# Exploring a minibinder for HypA

The target is hydrogenase maturation factor HypA from a Thermoprotei archaeon.

Target sequence: MHEWALAEAIIRCVEDATGGKGGVEEVYIVVGELQSIDLEVLRWALGELSRGTRLEQATFKFEVERAEFACRNCGKRWSLSDASLGEEEREAVHFVPELVHSFVKCPACGSPDFEVVKGRGVWVKYIRLREG

Starting binder: NILPVKKHIPMPVDWPLALLVLKILRERYRRKIRERPSPELKEVLRRVEDFIEEAERKVEEERNQ

Here is the predicted structure of the unmutated complex.
């Protein structure tokens, strides 16, 4: 289960960043839209992994970063909703994100040469520490 | 007190499942091409087949670890 392994990696990131000490009030997580993460499963996994640990009372907040593309040929910027992906293509992009370049073209000029500006990856943005 | 982290989380890939999804996609594109050939569809199929080969290598690598 990808969400379980992701939750484990997030917990390790928090432990490393805090040096394993102190109270954690909030962990702010950004999830790229192209990663196709099931946030309900991820939230559940973080709850399970934090139970009985110093992170048990921490709140895990999520922001979904929408995908944005920028054409290298003409400079047009567009979103995933503008890309008209079928269900099979979306499933494939979930596992092999590089395939987005096979399915998506610039809506203005038709060029396949574009940059994924944002919406890829998962990261911890910040941790809010408890006072005291 | 906010501790900025900005650290990307590595994502493990389930290569056996990815391979299954890629093979399903390959067959759907093969059908689309049989019904209505196009250079664009053939290029996508080629890319999917390349990723199938990579996924097969990754599955084999994980077995040998």
């Amino acid at each position: 289960m990808h969400e379980w392994a992701l939750a484990e990696a997030i917990i390790r990131c928090v432990e490393d960043a805090t040096g394993g000490k102190g109270g954690v009030e909030e962990v702010y997580i950004v999830v790229g839209e192209l990663q196709s993460i099931d946030l309900e499963v991820l939230r559940w996994a973080l709850g399970e992994l934090s139970r009985g640990t110093r992170l048990e009372q921490a709140t895990f907040k999520f922001e979904v970063e929408r995908a944005e593309f920028a054409c290298r040929n003409c400079g047009k910027r567009w979103s995933l909703s503008d890309a008209s992906l079928g269900e099979e293509e979306r499933e494939a992009v979930h596992f092999v994100p590089e395939l987005v370049h096979s399915f998506v073209k610039c809506p203005a000029c038709g060029s396949p040469d574009f940059e994924v500006v944002k919406g890829r990856g998962v990261w911890v943005k910040y941790i809010r520490l408890r006072e005291g | 007190n906010i501790l900025p982290v900005k650290k990307h989380i590595p994502m493990p890939v389930d290569w056996p499942l990815a391979l299954l999804v890629l093979k399903i996609l390959r067959e759907r594109y093969r059908r689309k091409i049989r019904e209505r050939p196009s250079p664009e569809l053939k290029e996508v199929l080629r890319r999917v087949e390349d990723f199938i080969e990579e996924a097969e290598r990754k599955v084999e690598e994980e077995r040998n670890q």

All structures and binding effects here are model predictions, and experiments might show something different.

## Ile5, Glu7, Gly18 and Phe29

Imagine the starting binder, our reference, with isoleucine in place of Val5, glutamate in place of Lys7, glycine in place of Ala18 and phenylalanine in place of Tyr29. Val5 and Lys7 pair with the target's strand at Lys125 and Val124, Ala18 touches its Phe95, and Tyr29 hydrogen-bonds to its Glu89. How would affinity compare?

Prediction: Lower than the reference's. No reliable pose emerges, leaving the cause open, though glycine may destabilize the binder's first helix.

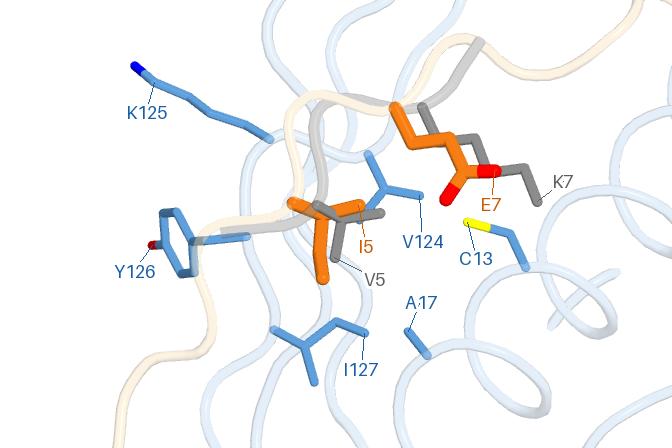
Ile5 and Glu7 near the target's Cys13 and Val124 to Ile127, with old side chains gray, new ones orange and target residues blue. Dashes in these pictures mark polar contacts in a single prediction; the text goes by what most predictions agree on, which may be fewer bonds.

## Glu3, Trp9, Phe12 and Trp28

This mutant has glutamate in place of Leu3, tryptophan in place of Ile9, phenylalanine in place of Pro12 and tryptophan in place of Arg28. The originals touch, respectively, the target's Ile127, a pocket around Leu6 and Val122, Ala5, and Glu88. Does this weaken the interaction?

Prediction: Yes, it weakens. The model cannot place the binder with confidence. Tryptophan may be too large for the pocket, but it is not tested alone.

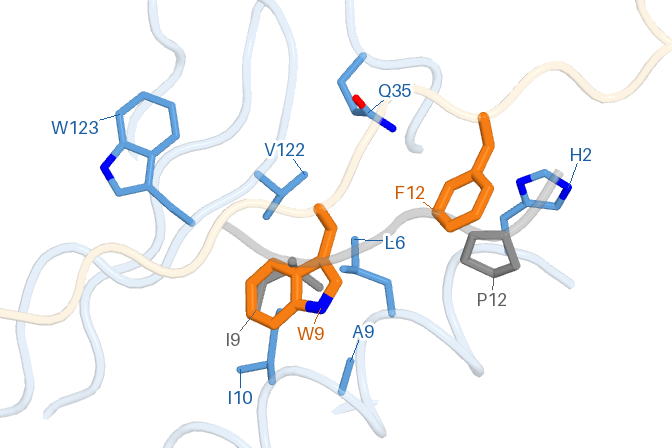
Trp9 and Phe12 near the target's Leu6, Ile10 and Val122.

## Arg21, Met44 and Leu51

Put arginine in place of Val21, methionine in place of Val44 and leucine in place of Phe51. These helical positions contact the target's Phe95, Phe103, and Val96, Glu98 and Leu99, respectively. How does the mutant bind?

Prediction: More tightly than the reference. Arg21 keeps Phe95 and hydrogen-bonds to the target's Ser36, Met44 also reaches Glu88, and Leu51 meets Ser102 and Phe103. The longer reach at 21 and 44 may help. This mutant becomes the reference.

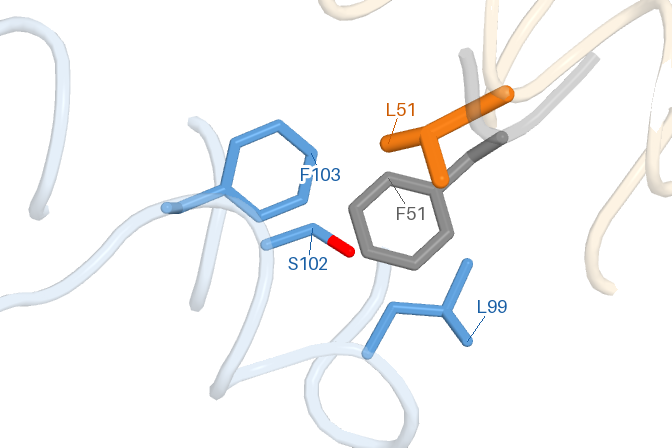
Leu51 near the target's Leu99, Ser102 and Phe103, with the old binder overlaid on the new pose.

## Thr2, Asn6 and Asn11

Consider threonine in place of Ile2 and asparagine in place of both Lys6 and Met11. Ile2 touches the target's Tyr126 and Arg128, Lys6 pairs with its strand, and Met11 contacts its Leu6, Ile37 and Val122. Would binding be weaker or stronger?

Prediction: Probably neither. Thr2 keeps Tyr126, Asn11 keeps Leu6, and the backbone pairing survives. The binder's Ile9 gains contacts, perhaps offsetting the losses. The reference stays.

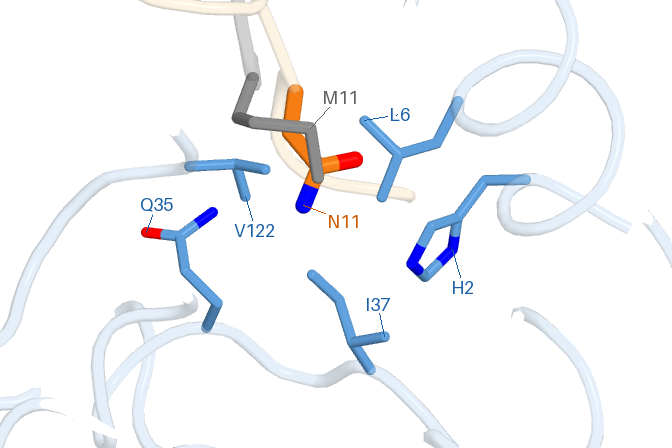
Asn11 near the target's His2, Leu6 and Ile37.

## Gln3, Phe22 and Val25

Imagine glutamine in place of Leu3, phenylalanine in place of Leu22 and valine in place of Leu25. The leucines touch, in turn, the target's Ala17, Val96, and Glu91, Ala92 and Phe95. How would affinity compare?

Prediction: Much lower, with no dependable pose. Changing the shapes of two leucines on the binder's first helix may spoil its fit.

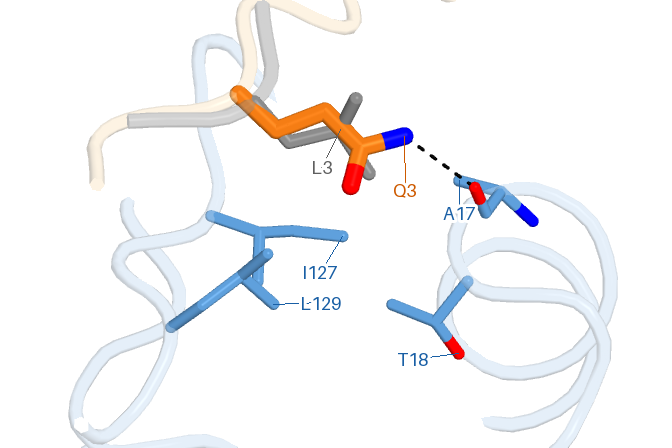
Gln3 near the target's Ala17 and Ile127.

## Val2, Leu24 and Asn28

Here we have valine in place of Ile2, leucine in place of Ile24 and asparagine in place of Arg28. Ile2 lies against the target's Tyr126 and Arg128, and the others touch its Phe95, with Arg28 also forming a salt bridge to Glu91. Does this weaken the interaction?

Prediction: No, it is essentially unaffected. The conservative substitutions keep their partners, and Asn28 hydrogen-bonds to the target's Glu91, suggesting the salt bridge is dispensable. The reference stays.

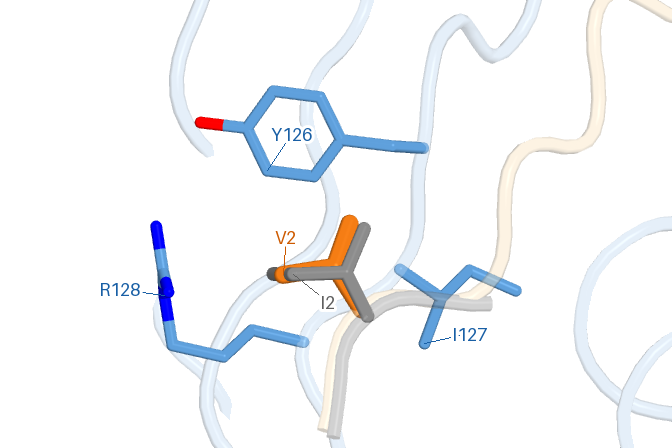
Val2 beside the target's Tyr126 and Arg128.

## Leu6, Phe22 and Tyr41

Take leucine in place of Lys6, phenylalanine in place of Leu22 and tyrosine in place of Leu41. Lys6 makes backbone bonds to the target's Val124 and Lys125, while the leucines touch its Val96 and Glu88. How does this mutant bind?

Prediction: Far more weakly, without a trustworthy pose. Both mutants carrying Phe22 fare badly, hinting that the ring is too bulky there.

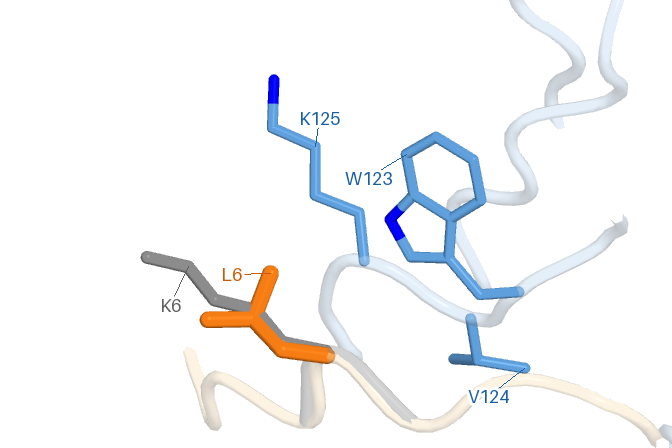
The binder's Leu6 beside the target's Trp123 to Lys125.

## Asn6, Asn11, Thr18 and Gly47

This mutant has asparagine in place of both Lys6 and Met11, threonine in place of Ala18 and glycine in place of Arg47. Lys6 pairs with the target's strand, and Met11 touches its Leu6, Ile37 and Val122. Ala18 only grazes the target's Val96, and Arg47 its Ser102 and Phe103. Would binding be weaker or stronger?

Prediction: Much stronger, most likely. Asn11 hydrogen-bonds to the target's His2, and the binder's Ile9 regains contact with Cys13 and Val122. Both asparagines appeared earlier without benefit, so Thr18, Gly47 or the combination may matter, though the faint contacts at 18 and 47 do not explain how. This becomes the reference.

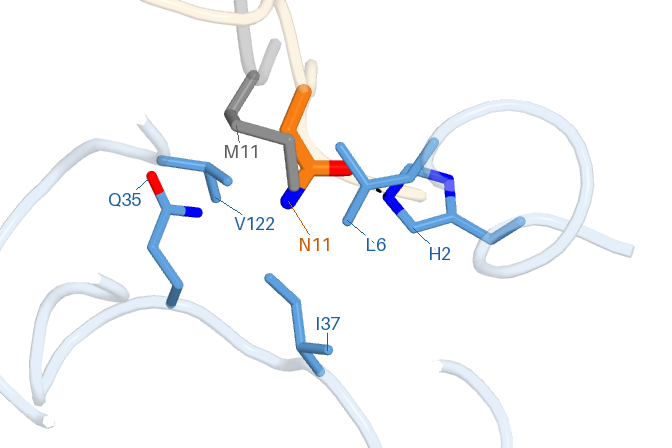
Asn11 near the target's His2, Leu6 and Gln35.

## Thr2, Ala20 and Val53

Imagine threonine in place of Ile2, alanine in place of Leu20 and valine in place of Glu53. Only Ile2 steadily touches the target, at Tyr126 and Arg128. How would affinity compare?

Prediction: Roughly unchanged. Thr2 again gives up the target's Arg128, apparently a minor contact, and the others stay off the interface. The reference stays.

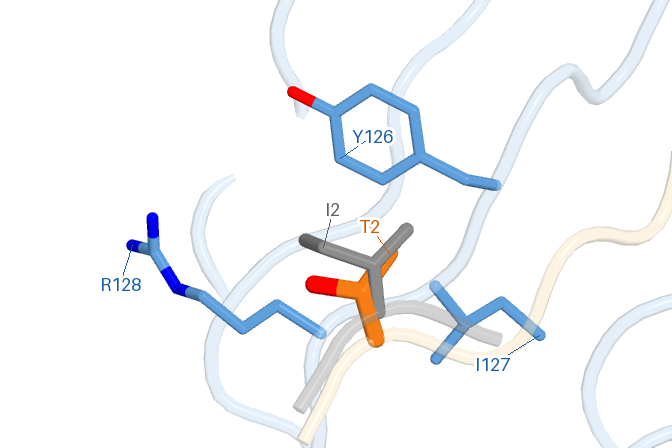
Thr2 beside the target's Tyr126 and Arg128.

## Lys28, Gly36 and Gln40

Put lysine in place of Arg28, glycine in place of Arg36 and glutamine in place of Glu40. None of the originals has a lasting target contact in this reference. Does this weaken the interaction?

Prediction: No, it is about the same. Lys28 forms salt bridges with the target's Glu88 and Glu91, and Gln40 hydrogen-bonds to its Glu89. Such bonds may gain little over contact with water. The reference stays.

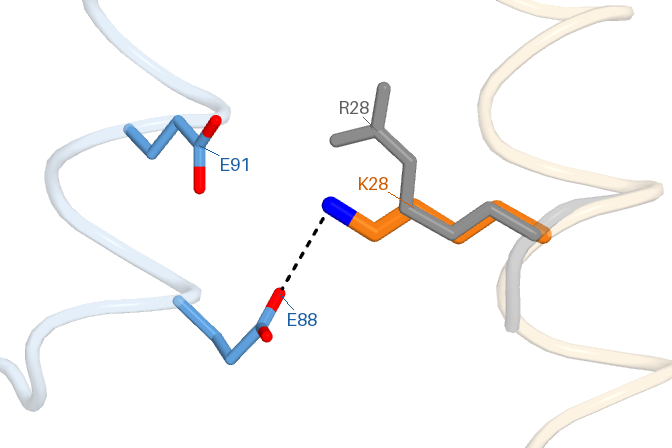
Lys28 near the target's Glu88 and Glu91.

## Thr4, Glu22 and Val24

Consider threonine in place of Pro4, glutamate in place of Leu22 and valine in place of Ile24. Pro4 brushes the target's strand, Leu22 contacts its Val96 and Leu99, and Ile24 its Phe95. How does the mutant bind?

Prediction: Much more weakly. Val24 keeps the target's Phe95, but Glu22 loses Leu99. A charge against this hydrophobic patch is a plausible cost.

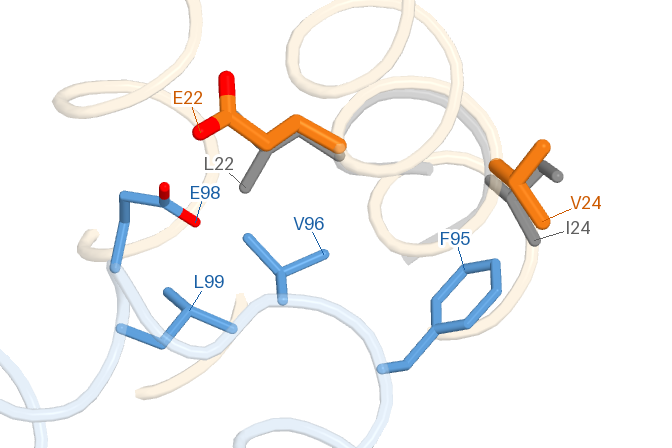
Glu22 and Val24 near the target's Phe95, Val96 and Leu99.

## Gln6, Met21, Trp29 and Asn40

Take glutamine in place of Asn6, methionine in place of Arg21, tryptophan in place of Tyr29 and asparagine in place of Glu40. Asn6 pairs with the target's strand, and Arg21 hydrogen-bonds to its Ser36 and the Phe95 backbone. Tyr29 makes only glancing contact, and Glu40 nothing steady. Would binding be weaker or stronger?

Prediction: Much weaker, most likely. Gln6 and Trp29 add contacts, and Met21 still touches the target's Phe95. However, arginine's hydrogen bonds are gone, which may outweigh the additions.

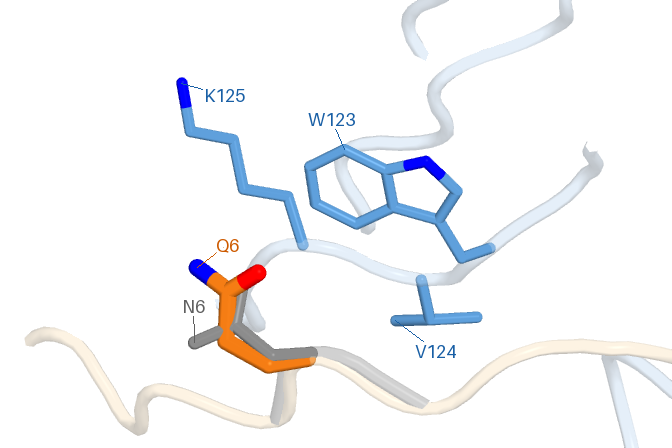
Gln6 beside the target's Trp123 to Lys125.

## Tyr11, Tyr13 and Ile48

Imagine tyrosine in place of both Asn11 and Val13, and isoleucine in place of Val48. Asn11 hydrogen-bonds to the target's His2, while the valines touch its Glu98 and Leu99. How would affinity compare?

Prediction: Far lower. Tyr13 gains a hydrogen bond to the target's Glu98 and Ile48 reaches Phe103, but Tyr11 trades His2 for Ile37. Two large rings may strain the binder's loop.

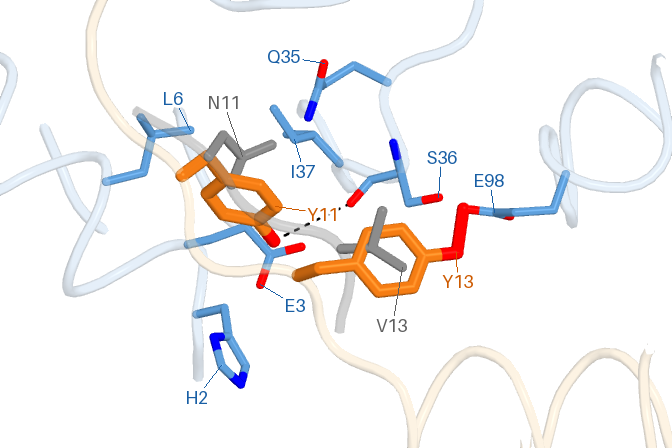
Tyr11 and Tyr13 near the target's His2, Ile37 and Glu98.

## Val2, Thr5 and Asp29

This mutant has valine in place of Ile2, threonine in place of Val5 and aspartate in place of Tyr29. Ile2 and Val5 lie along the target's strand, Val5 also reaching its Ala17, while Tyr29 skims its Glu88 and Ala92. Does this weaken the interaction?

Prediction: No, it is essentially unaffected. Asp29 leaves the interface and Thr5 sheds side-chain contacts, but the backbone bond to the target's Lys125 persists and may matter more. The reference stays.

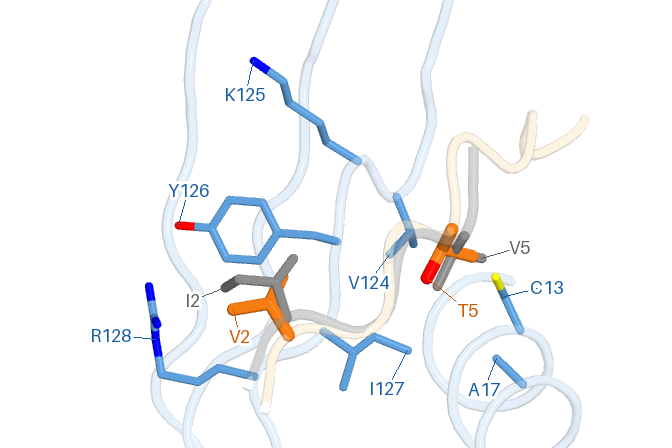
Thr5 and Val2 along the target's Val124 to Arg128.

## Asp4, Gly25 and Lys40

Put aspartate in place of Pro4, glycine in place of Leu25 and lysine in place of Glu40. Only Leu25 makes firm contact, with the target's Ala92 and Phe95. How does the mutant bind?

Prediction: Far more weakly. Lys40 gains a salt bridge to the target's Glu89, but Gly25 loses leucine's contacts and may loosen the helix. Both mutants that shrink Leu25 fare badly, as do both that replace Pro4, so the cause is uncertain.

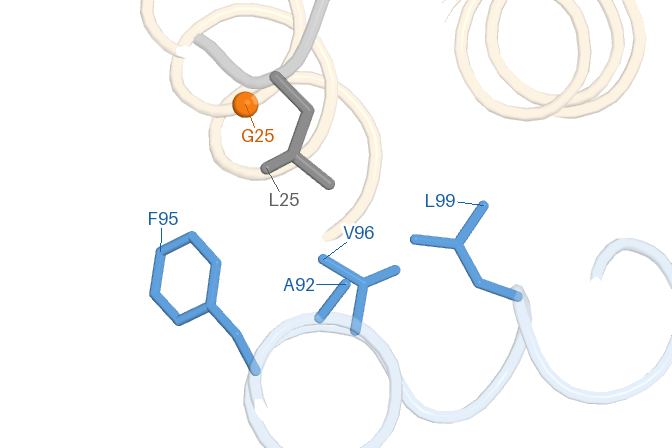
Gly25 facing the target's Ala92 and Phe95.

## Glu6, Leu7, Lys44 and Arg51

Consider glutamate in place of Asn6, leucine in place of Lys7, lysine in place of Met44 and arginine in place of Leu51. The first two pair with the target's strand, Met44 touches its Glu88, Glu89 and Phe103, and Leu51 its Glu98 and Leu99. Would binding be weaker or stronger?

Prediction: Probably neither. The backbone bonds remain, Lys44 keeps the target's Phe103, and Arg51 keeps Leu99 while hydrogen-bonding to Ser102. Their long carbon chains may stand in for hydrophobic residues. The reference stays.

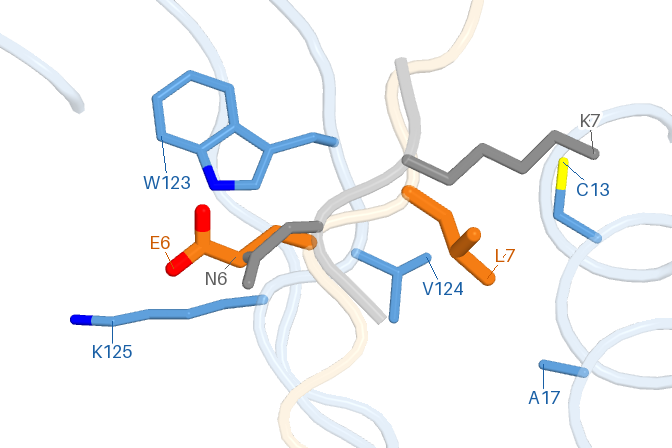
Leu7 and Glu6 near the target's Cys13, Val124 and Lys125.

## Gly10, Trp11, Ala18 and Val21

Imagine glycine in place of Pro10, tryptophan in place of Asn11, alanine in place of Thr18 and valine in place of Arg21. Pro10 and Thr18 touch the target lightly, Asn11 hydrogen-bonds to its His2, and Arg21 to its Ser36 and Phe95. How would affinity compare?

Prediction: Much lower. Trp11 only brushes the target's Gln35, and Val21 cannot make arginine's hydrogen bonds. This fits the earlier setbacks with a ring at 11 or without Arg21, though neither is isolated.

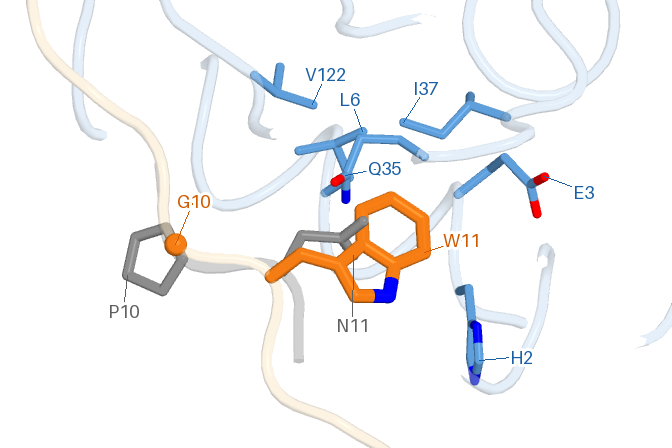
Trp11 and Gly10 near the target's His2, Leu6 and Gln35.

## Ala1, Glu3 and Ser11

Take alanine in place of Asn1, glutamate in place of Leu3 and serine in place of Asn11. The first two make backbone bonds to the target's Leu129 and Ile127, and Asn11 bonds to its His2. Does this weaken the interaction?

Prediction: No, it is about the same. The backbone bonds survive although Glu3 loses leucine's packing, and Ser11 hydrogen-bonds to the target's Gln35. Either small polar residue seems to suit position 11. The reference stays.

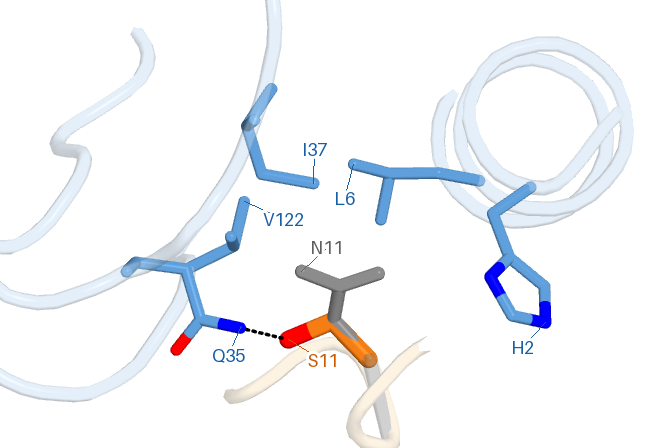
Ser11 near the target's His2 and Gln35.

## What the predictions favor

The best design carries Asn6, Asn11, Thr18, Arg21, Met44, Gly47 and Leu51, and is predicted to bind far better than the starting binder.

Final binder: NILPVNKHIPNPVDWPLTLLRLKILRERYRRKIRERPSPELKEMLRGVEDLIEEAERKVEEERNQ

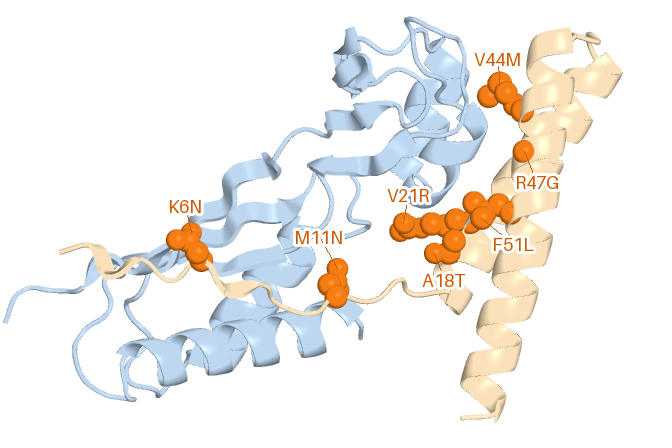
The final complex, with the target pale blue, the binder pale orange and changed side chains as orange spheres.

The predictions favor a binder whose opening residues pair with the target's strand from Val122 to Leu129. Backbone bonds seem to dominate there, since positions 1, 2, 3, 5, 6 and 7 each accept other side chains. The binder's Ile9 fills the neighboring hydrophobic pocket, and position 11 suits a small polar residue near the target's His2 and Gln35.

Against the target's Ala92, Phe95, Val96 and Leu99, the predictions favor leucines at binder positions 22 and 25 and an aliphatic residue at 24, with Arg21 reaching to the target's Ser36. Binder positions 44 and 51 accept long side chains, even charged ones, and Thr18 and Gly47 are worth keeping although their role is unclear.

Because substitutions always come in groups, the cautions are inferences: avoid large rings at binder positions 9, 11 and 22, a charge at 22, a smaller residue at 25, and the loss of Arg21. Extra salt bridges to the target's Glu88, Glu89 and Glu91 bring no evident predicted gain.